Antibody Fv variants against ribosomal protein L7AE

The binder covered a surface of the large-subunit ribosomal protein L7AE made up of a helix bearing charged side chains, a neighbouring strand with two phenylalanines, and nearby loops, including the C-terminal tail. Every structure here was predicted and every binding outcome inferred from those predictions, with nothing measured.

Target sequence: MQKVYNIIGLAQRAGKVSSGVMAAKSSIIRRKACLLVMSNDIAANNKETLVSLCEKKGIPFVFLGNKYELGNCVGKAYRVAITINDRKMAEKILQVAKGMGDEANSMGVFEWPK

Starting Fv: VH: QVQLQESGPGLVKPSETLSLTCTVSGFSVSDYNWHWVRQAPGKGLEWLGVIYQSGSTNYNTPFTSRLTISVDTSKNQFSLKLSSVTAADTAVYYCARSSYNILDHWGQGTLVTVSS VL: EIVLTQSPDFQSVTPKEKVTITCRASQSVIQNLHWYQQKPDQSPKLLIKHVSILNSGIPSRFSGSGSGTDFTLTINSLEAEDAATYYCQQYQGYPGTFGQGTKLEIK

Folding the sequences together gives this model.
């Protein structure tokens, strides 16, 4: 988990993160998002909205930690949702979050947005 | 609109190979991950294995030596072969599509009976 | 392997009642816990994904809650058509596993 938070921190410093529910929605709709990251304590209505958008746009998502851990990665007190807007960093996060490096994906496989 | 249809022999003799095909319509078989799940009469669901878009497979532990899952992209199908069957392999066999490791589309199921 | 244990195995229920089914995981599945409905002589159908998100076309009387190891499926006002067997499923850990099922029958 800490390795994933470190990669999110790198993405933030590189200007490749949209943080907050509204910024995440905008990033997904405009197809800037390559990965949605949500805290486990995200409210159900926000979870449903963001997951539905990701499914429509073919964007992968993961659940990580709590809102304070996620917020810390991006220099905020808390965040329940962020997007990673760089494909290579998103792929790395997905690989590390699965705990495996093979092409077989326990979370399923999807096509990246063009 | 998405349809999954299992096909294959309904009766297989002990020690032989059970062979099933799932025909996919509405989606390309190369765009998703594909699973086989079975259900013995009166019993619960048992996950058998998955084939990923990459062609990689993962099989449930009891089946690693007997199970093969493969894809035929030209026919938009994927298949199951289970070798050395016994009466314990009698079940309804389902094919299913996964997205995010969730089985969001299922076939109708086909009963396979293993009997001497 | 992650074992999912459902409770109860069987419940006889009256229409309009609130019904609660539980699923307990042997170790945390975070939010990778999903629910399926299987009506008699039919294939399973996805009800709820990621603990609480209703699949498209599922009536709002169904809801899910929980996190980590303890999860609940709730039917707030049971309809006769809800007589079925319900399965929880996880794929947080390899291999993916199903609970043993909870059968609901209408009195």
């Amino acid at each position: 988990m800490q390795k994933v938070y470190n990669i999110i921190g790198l993405a933030q410093r590189a200007g490749k993160v949209s943080s907050g529910v509204m910024a995440a929605k905008s990033s997904i709709i405009r197809r800037k998002a390559c990965l949605l990251v949500m805290s486990n304590d995200i409210a159900a209505n926000n979870k449903e909205t963001l997951v539905s958008l990701c499914e429509k746009k073919g964007i992968p998502f993961v659940f990580l930690g709590n809102k304070y851990e996620l917020g810390n990665c991006v220099g905020k007190a808390y965040r329940v949702a962020i997007t990673i807007n760089d494909r290579k960093m998103a792929e790395k996060i997905l690989q590390v979050a699965k705990g495996m490096g093979d092409e077989a994906n326990s979370m399923g496989v999807f096509e990246w947005p063009k | 609109q998405v349809q999954l249809q299992e096909s294959g022999p309904g009766l297989v003799k002990p020690s032989e190979t059970l062979s099933l095909t799932c025909t996919v319509s509405g989606f390309s078989v190369s765009d998703y991950n594909w699973h086989w799940v079975r259900q013995a009469p009166g019993k619960g669901l048992e996950w058998l294995g998955v084939i990923y878009q990459s062609g990689s497979t993962n099989y449930n532990t009891p089946f690693t030596s007997r199970l093969t899952i493969s894809v035929d992209t030209s026919k938009n199908q994927f298949s199951l072969k289970l070798s050395s069957v016994t009466a314990a392999d009698t079940a309804v066999y389902y094919c299913a599509r996964s997205s995010y490791n969730i089985l969001d589309h299922w076939g109708q199921g086909t009963l396979v009976t293993v009997s001497s | 392997e992650i074992v999912l244990t459902q409770s109860p195995d069987f419940q006889s229920v009256t229409p309009k009642e609130k019904v609660t089914i539980t699923c307990r995981a042997s170790q945390s599945v975070i939010q990778n816990l999903h629910w399926y409905q299987q009506k008699p002589d039919q294939s399973p159908k996805l009800l709820i994904k990621h603990v609480s998100i209703l699949n498209s076309g599922i009536p709002s009387r169904f809801s899910g809650s929980g996190s980590g190891t303890d999860f609940t499926l709730t039917i707030n006002s049971l309809e006769a058509e809800d007589a079925a067997t319900y399965y929880c499923q996880q794929y947080q850990g390899y291999p993916g596993t199903f609970g043993q099922g909870t059968k609901l029958e209408i009195k």

Residues were numbered sequentially along each chain, not by an antibody scheme. Binder residues are marked heavy-chain or light-chain.

The first candidate had glutamate in place of heavy-chain Tyr52, asparagine in place of heavy-chain Ser99 and arginine in place of light-chain Gly93. None of the old residues touched the target consistently. Following these mutations, the predicted complex was more stable than the starting one, and all three were carried forward. The arginine lay against target Asp102, and heavy-chain Tyr100 gained contact with target Glu55. The asparagine found no steady partner, while the glutamate sat near the like charge of target Glu111. The added packing may have outweighed that repulsion, but no single mutation could be credited.

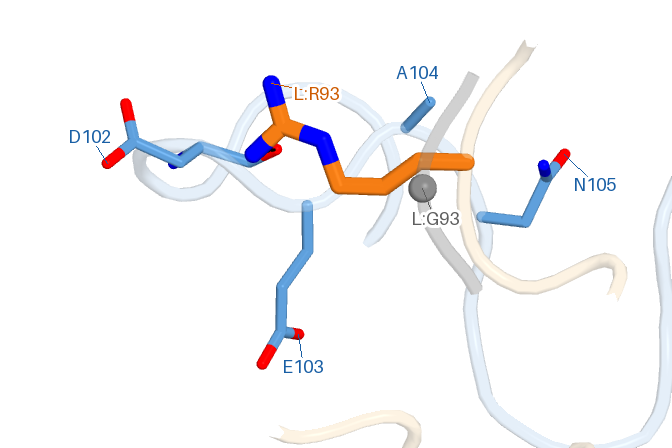
Arginine in place of light-chain Gly93 near target Asp102 and Glu103, with the old residue overlaid in gray, the new one orange and the target's residues blue. Each close-up shows one of several predicted models, with close polar atoms joined by dashes; the text counts only contacts that most of the models share.

Next came leucine in place of light-chain Gly96, which had no lasting target contact. This variant showed better predicted binding and became the best design so far. The leucine made no steady contact either, but the pose shifted. Heavy-chain Ser98 hydrogen-bonded to target Glu111, while target Val109 gained packing from light-chain Tyr91 and a backbone hydrogen bond with light-chain Gln92. The leucine probably acted indirectly, shaping its loop to fit the target's tail.

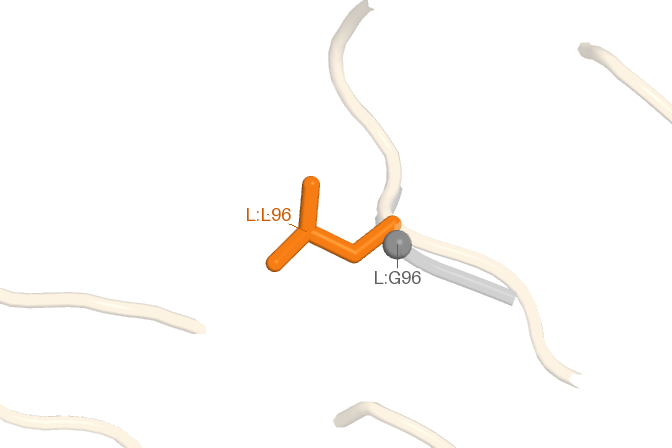
Leucine in place of light-chain Gly96, with no target residue near enough to draw.

The third candidate combined glutamine in place of heavy-chain Asp31, arginine in place of light-chain Lys49 and lysine in place of light-chain Ile53. The old residues had, respectively, touched target Lys114, formed a salt bridge with target Glu55 and rested on target Lys47, Glu48 and Val51. Modeling suggested that the combination greatly loosened binding, and it was dropped. No reliable pose emerged. Putting a charge on the helix's nonpolar patch was one plausible cause, though the mutations were not separated.

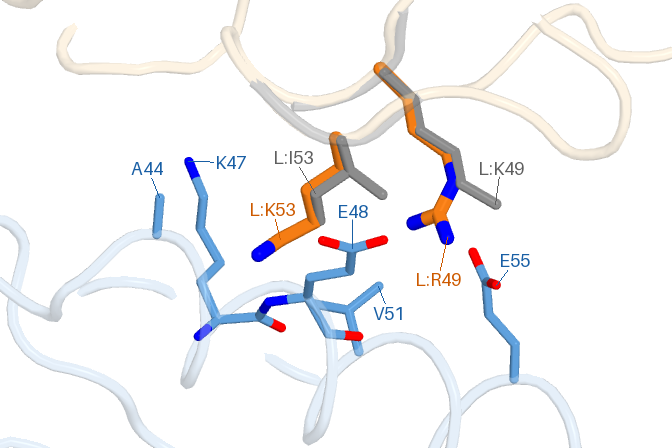
Lysine in place of light-chain Ile53 and arginine in place of light-chain Lys49, overlaid beside target Lys47, Glu48, Val51 and Glu55.

Tyrosine was then tried in place of heavy-chain Asp31, the neighbour of target Lys114. Predicted affinity fell relative to the best design so far. The tyrosine only grazed target Val109 and Glu111, and the binder shifted, losing the hydrogen bonds from heavy-chain Asn33 and Ser98 to target Glu111 and from heavy-chain Asn101 to the target Val109 backbone. A small acidic residue probably suited the terminal lysine better than a bulky ring did.

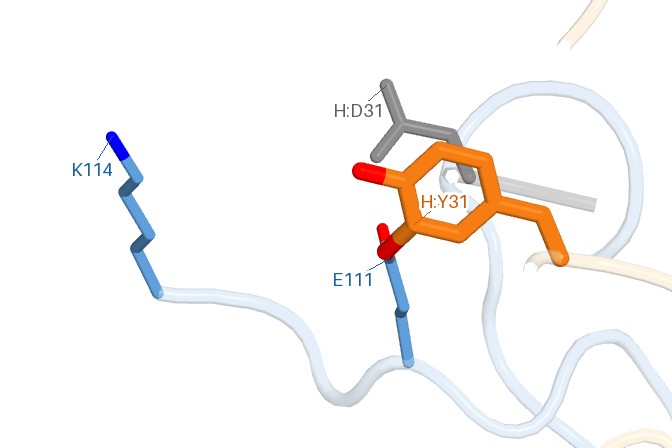
Tyrosine in place of heavy-chain Asp31, with target Glu111 and Lys114.

The fifth candidate put glutamate in place of light-chain His50, which lay against target Phe61 and hydrogen-bonded through its backbone to target Lys47. After this mutation, the complex was predicted to be far less stable. The binder could not be placed with confidence, so its contacts were unknown. A carboxylate would likely be costly to strip of water beside the strand's aromatic rings.

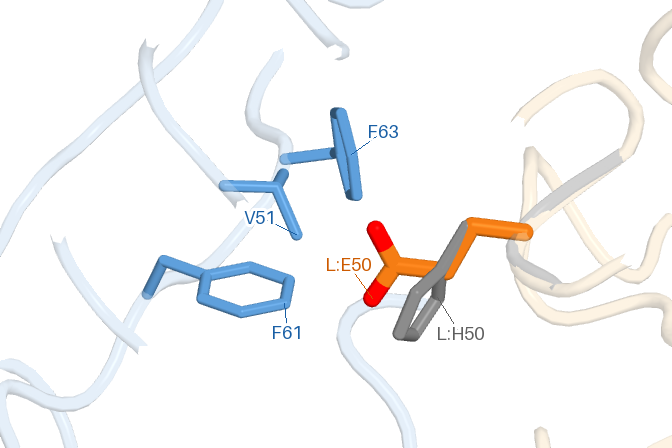
Glutamate in place of light-chain His50, overlaid beside target Val51, Phe61 and Phe63.

Another candidate had asparagine in place of light-chain Tyr91, which contacted target Val109 and hydrogen-bonded to target Glu111. It showed poorer computed binding. In a shifted pose, the asparagine paired backbone to backbone with target Asn105, and light-chain Gln92 and Tyr94 met target Ala104. Heavy-chain Asp31 and Asn33 lost hold of target Lys114 and Glu111, respectively. The tyrosine had apparently helped keep the tail in register.

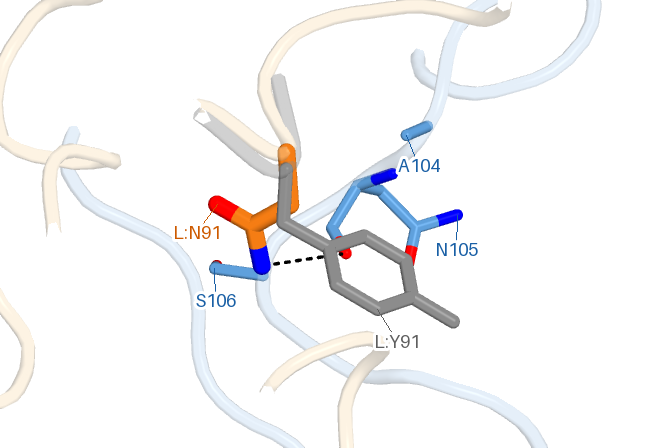
Asparagine in place of light-chain Tyr91, with target Ala104, Asn105 and Ser106.

The seventh candidate carried tyrosine in place of light-chain Ile30, which rested on target Ser106. The modeled complex suggested essentially no change in binding, and the mutation was not kept. The ring reached target Asn40, Asn105 and Ser106, and light-chain His50 gained contact with target Phe63. Touching more of the target brought no evident benefit here.

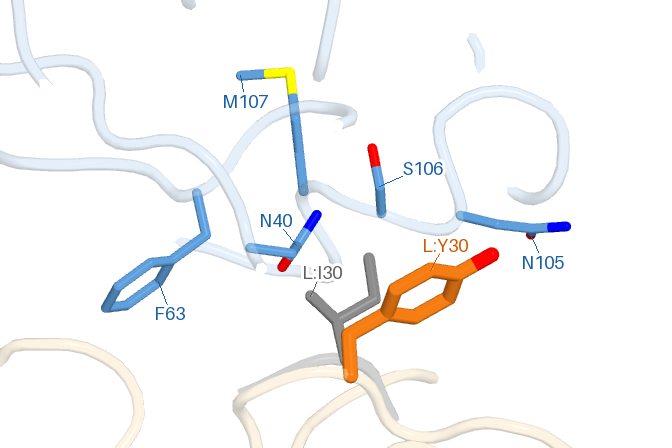
Tyrosine in place of light-chain Ile30, with target Asn40, Phe63, Asn105 and Ser106.

Glycine was next put in place of the same light-chain Ile30, beside target Ser106. Predicted affinity rose, making this the best design so far. Glycine only brushed target Asn40, but heavy-chain Asn101 gained a backbone hydrogen bond to target Glu111, and light-chain His50 again reached target Phe63. Since the tyrosine variant shared that last contact, it could not alone explain the gain. Glycine's backbone freedom may have let the neighbouring residues settle better.

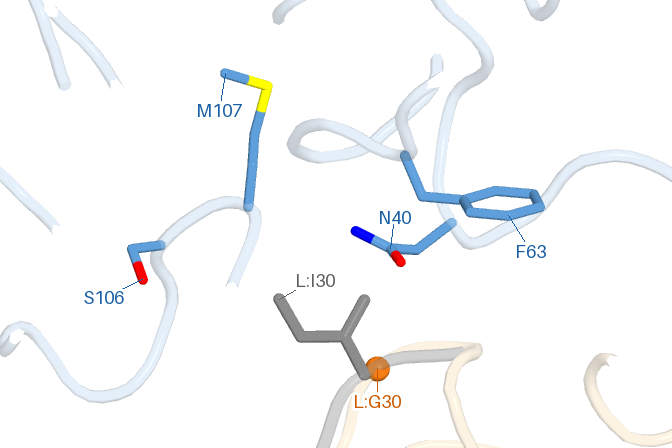
Glycine in place of light-chain Ile30, with target Asn40, Phe63 and Ser106.

The ninth candidate had aspartate in place of light-chain Asn32, which lightly touched target Met107. With this mutation, the modeled complex was less stable. The aspartate formed a salt bridge with target Lys98, but light-chain His50 left target Phe63 and light-chain Tyr91 lost its hydrogen bond to target Glu111. The new ion pair seemingly did not repay those losses.

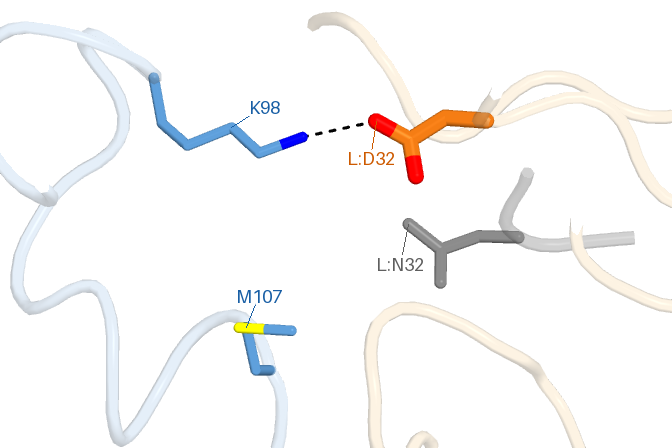
Aspartate in place of light-chain Asn32, with target Lys98 and Met107.

The following candidate joined lysine in place of heavy-chain Asn33, glutamine in place of light-chain Ser52 and lysine in place of light-chain Ile53. The asparagine had touched target Glu111, the serine had hydrogen-bonded to target Lys47, and the isoleucine had covered target Lys47, Glu48 and Val51. The variant showed much poorer predicted binding and gave no dependable pose. Both candidates with lysine at light-chain position 53 had now fared badly, perhaps through lost packing and repulsion from target Lys47, but neither isolated that mutation.

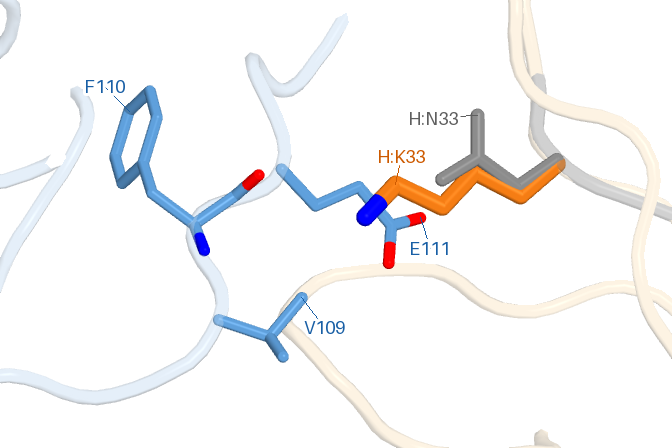
Lysine in place of heavy-chain Asn33, overlaid beside target Val109, Phe110 and Glu111.

Valine then went in place of light-chain Tyr91, the partner of target Val109 and Glu111. The model suggested that this loosened binding versus the best design so far. Valine made a backbone hydrogen bond with target Val109 but had no hydroxyl to offer target Glu111. Despite some gains elsewhere, heavy-chain Tyr100 lost its bond to the target Cys54 backbone and its packing against target Glu55 and Ile59. Both substitutions at light-chain position 91 pointed to a need for tyrosine's reach and polar tip.

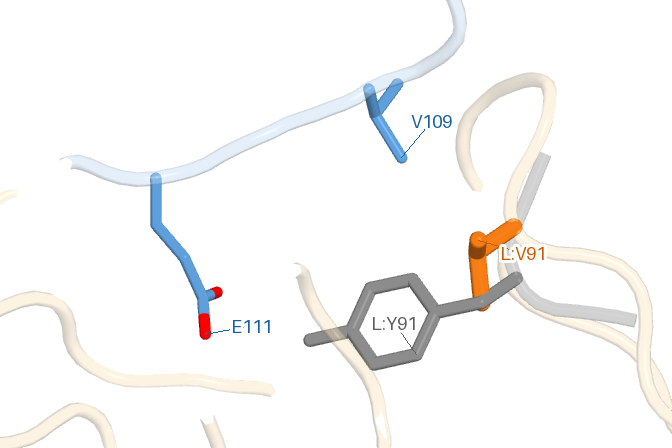
Valine in place of light-chain Tyr91, with target Val109 and Glu111.

The twelfth candidate had asparagine in place of light-chain Arg93, which by then only skimmed target Glu103 and Val109. Computed affinity stayed about level, so arginine remained. The asparagine lay against target Asp102, and heavy-chain Gln53 gained a hydrogen bond to the target Trp112 backbone. The positive charge appeared dispensable at this stage.

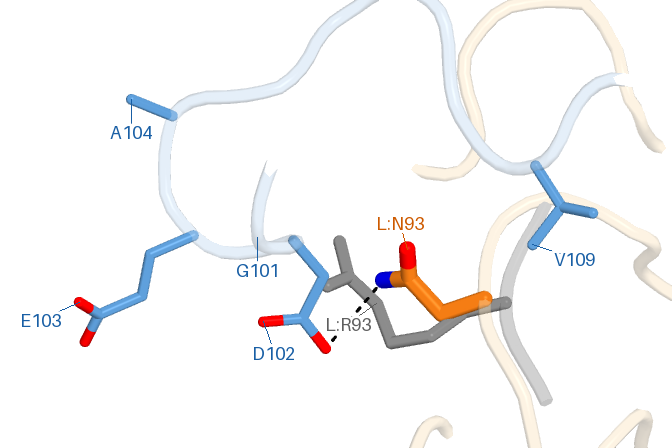
Asparagine in place of light-chain Arg93, with target Asp102, Glu103 and Val109.

Arginine was tried in place of heavy-chain Gln53, which had only marginal contact with target Lys114. The predicted complex was about equally stable, and glutamine was retained. The arginine hydrogen-bonded to the backbone of target Trp112 and Pro113. Such bonds near a chain end may barely offset the cost of ordering a long side chain and displacing water.

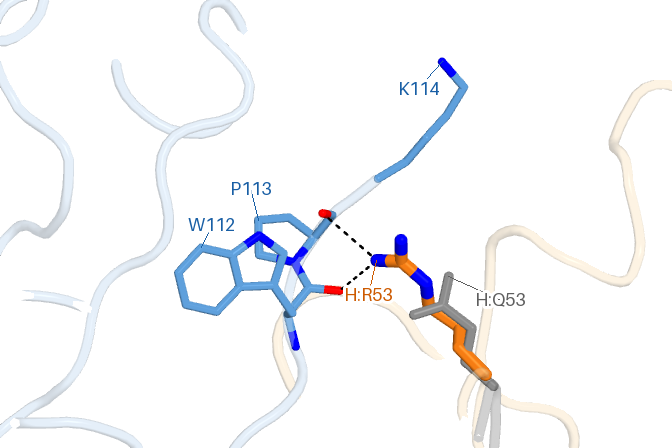
Arginine in place of heavy-chain Gln53, with target Trp112, Pro113 and Lys114.

The next candidate had methionine in place of heavy-chain Tyr100, methionine in place of light-chain Gln31 and phenylalanine in place of light-chain Gln92. The tyrosine had hydrogen-bonded to the backbone of target Cys54 and Ile59 while nestling against target Glu55, Ile59, Phe61 and Pro113. Light-chain Gln31 had bonded to target Lys47 and the Asn40 backbone and touched target Phe63. Light-chain Gln92 had bonded to the backbone of target Ser106 and Val109 and touched target Gly108. The variant showed far poorer predicted binding. Much of the packing survived, as did the backbone pairing with target Val109, but the other hydrogen bonds vanished. A backbone bond to target Glu111 passed from heavy-chain Asn101 to the adjacent methionine. Nonpolar bulk apparently could not replace the polar groups, though each mutation's share was unknown.

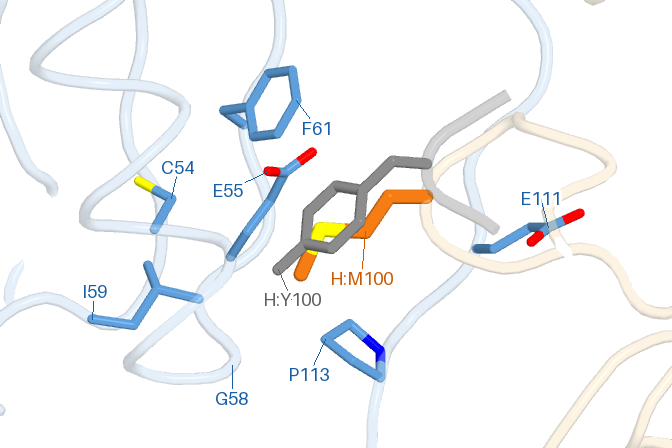
Methionine in place of heavy-chain Tyr100, with target Cys54, Glu55, Ile59, Phe61 and Pro113.

Serine was then put in place of light-chain Gln31, which bridged target Asn40, Lys47 and Phe63. The modeled complex suggested looser binding. Serine still touched target Phe63 and bonded through its backbone to target Asn40, but no longer bonded to target Lys47. The pose moved, separating heavy-chain Asp31 and Tyr32 from target Lys114 and heavy-chain Asn33 from target Glu111. The position probably needed both length and polarity, of which methionine and serine each offered only one.

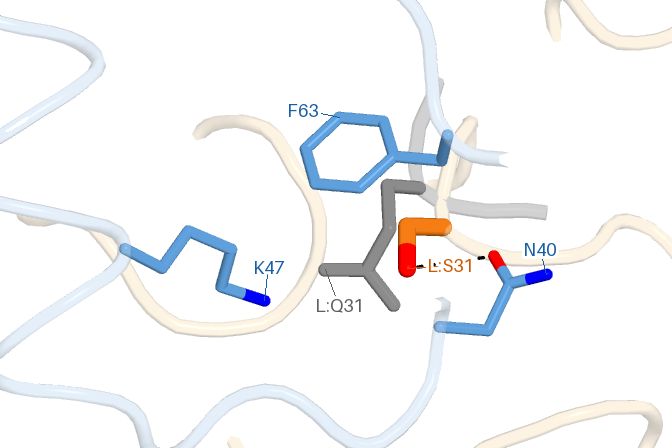
Serine in place of light-chain Gln31, with target Asn40, Lys47 and Phe63.

The best design overall was the eighth candidate, predicted to bind far better than the start and modeled with a confident interface. Its mutations were heavy-chain Glu52 and Asn99 and light-chain Gly30, Arg93 and Leu96.

Final Fv: VH: QVQLQESGPGLVKPSETLSLTCTVSGFSVSDYNWHWVRQAPGKGLEWLGVIEQSGSTNYNTPFTSRLTISVDTSKNQFSLKLSSVTAADTAVYYCARSNYNILDHWGQGTLVTVSS VL: EIVLTQSPDFQSVTPKEKVTITCRASQSVGQNLHWYQQKPDQSPKLLIKHVSILNSGIPSRFSGSGSGTDFTLTINSLEAEDAATYYCQQYQRYPLTFGQGTKLEIK

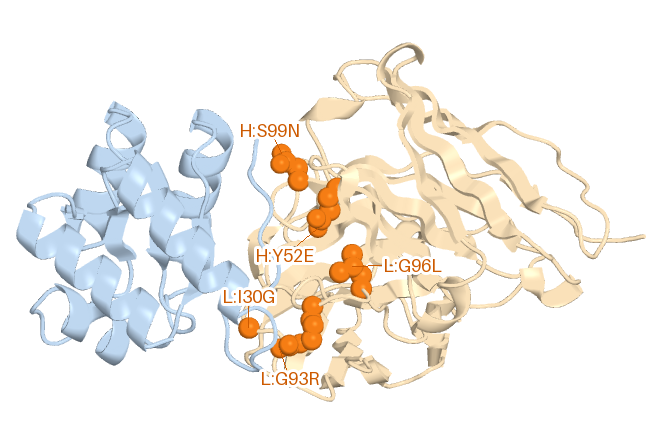
The whole final complex, with the target pale blue, the binder pale orange and side chains that differ from the start as orange spheres.

Against the target's helix and strand, the predictions favored side chains that both packed and hydrogen-bonded, namely heavy-chain Tyr100 and light-chain Gln31, along with the ring of light-chain His50 on the phenylalanines. Nonpolar light-chain Ile53, small polar Ser52 and salt-bridging Lys49 completed that face, although they were changed only in combinations. Along the tail, the predictions favored light-chain Tyr91 at target Val109 and Glu111, backbone pairing from light-chain Gln92, hydrogen bonds from the third heavy-chain loop to target Glu111, and small, acidic heavy-chain Asp31 by target Lys114. They also favored light-chain Gly30 and Leu96, which seemed to improve other residues' contacts. They disfavored acidic residues at light-chain positions 32 and 50, shorter side chains at light-chain positions 31 and 91, a bulky ring at heavy-chain position 31, and combinations that put lysine on the helix patch or stripped hydrogen-bonding groups from the central contacts.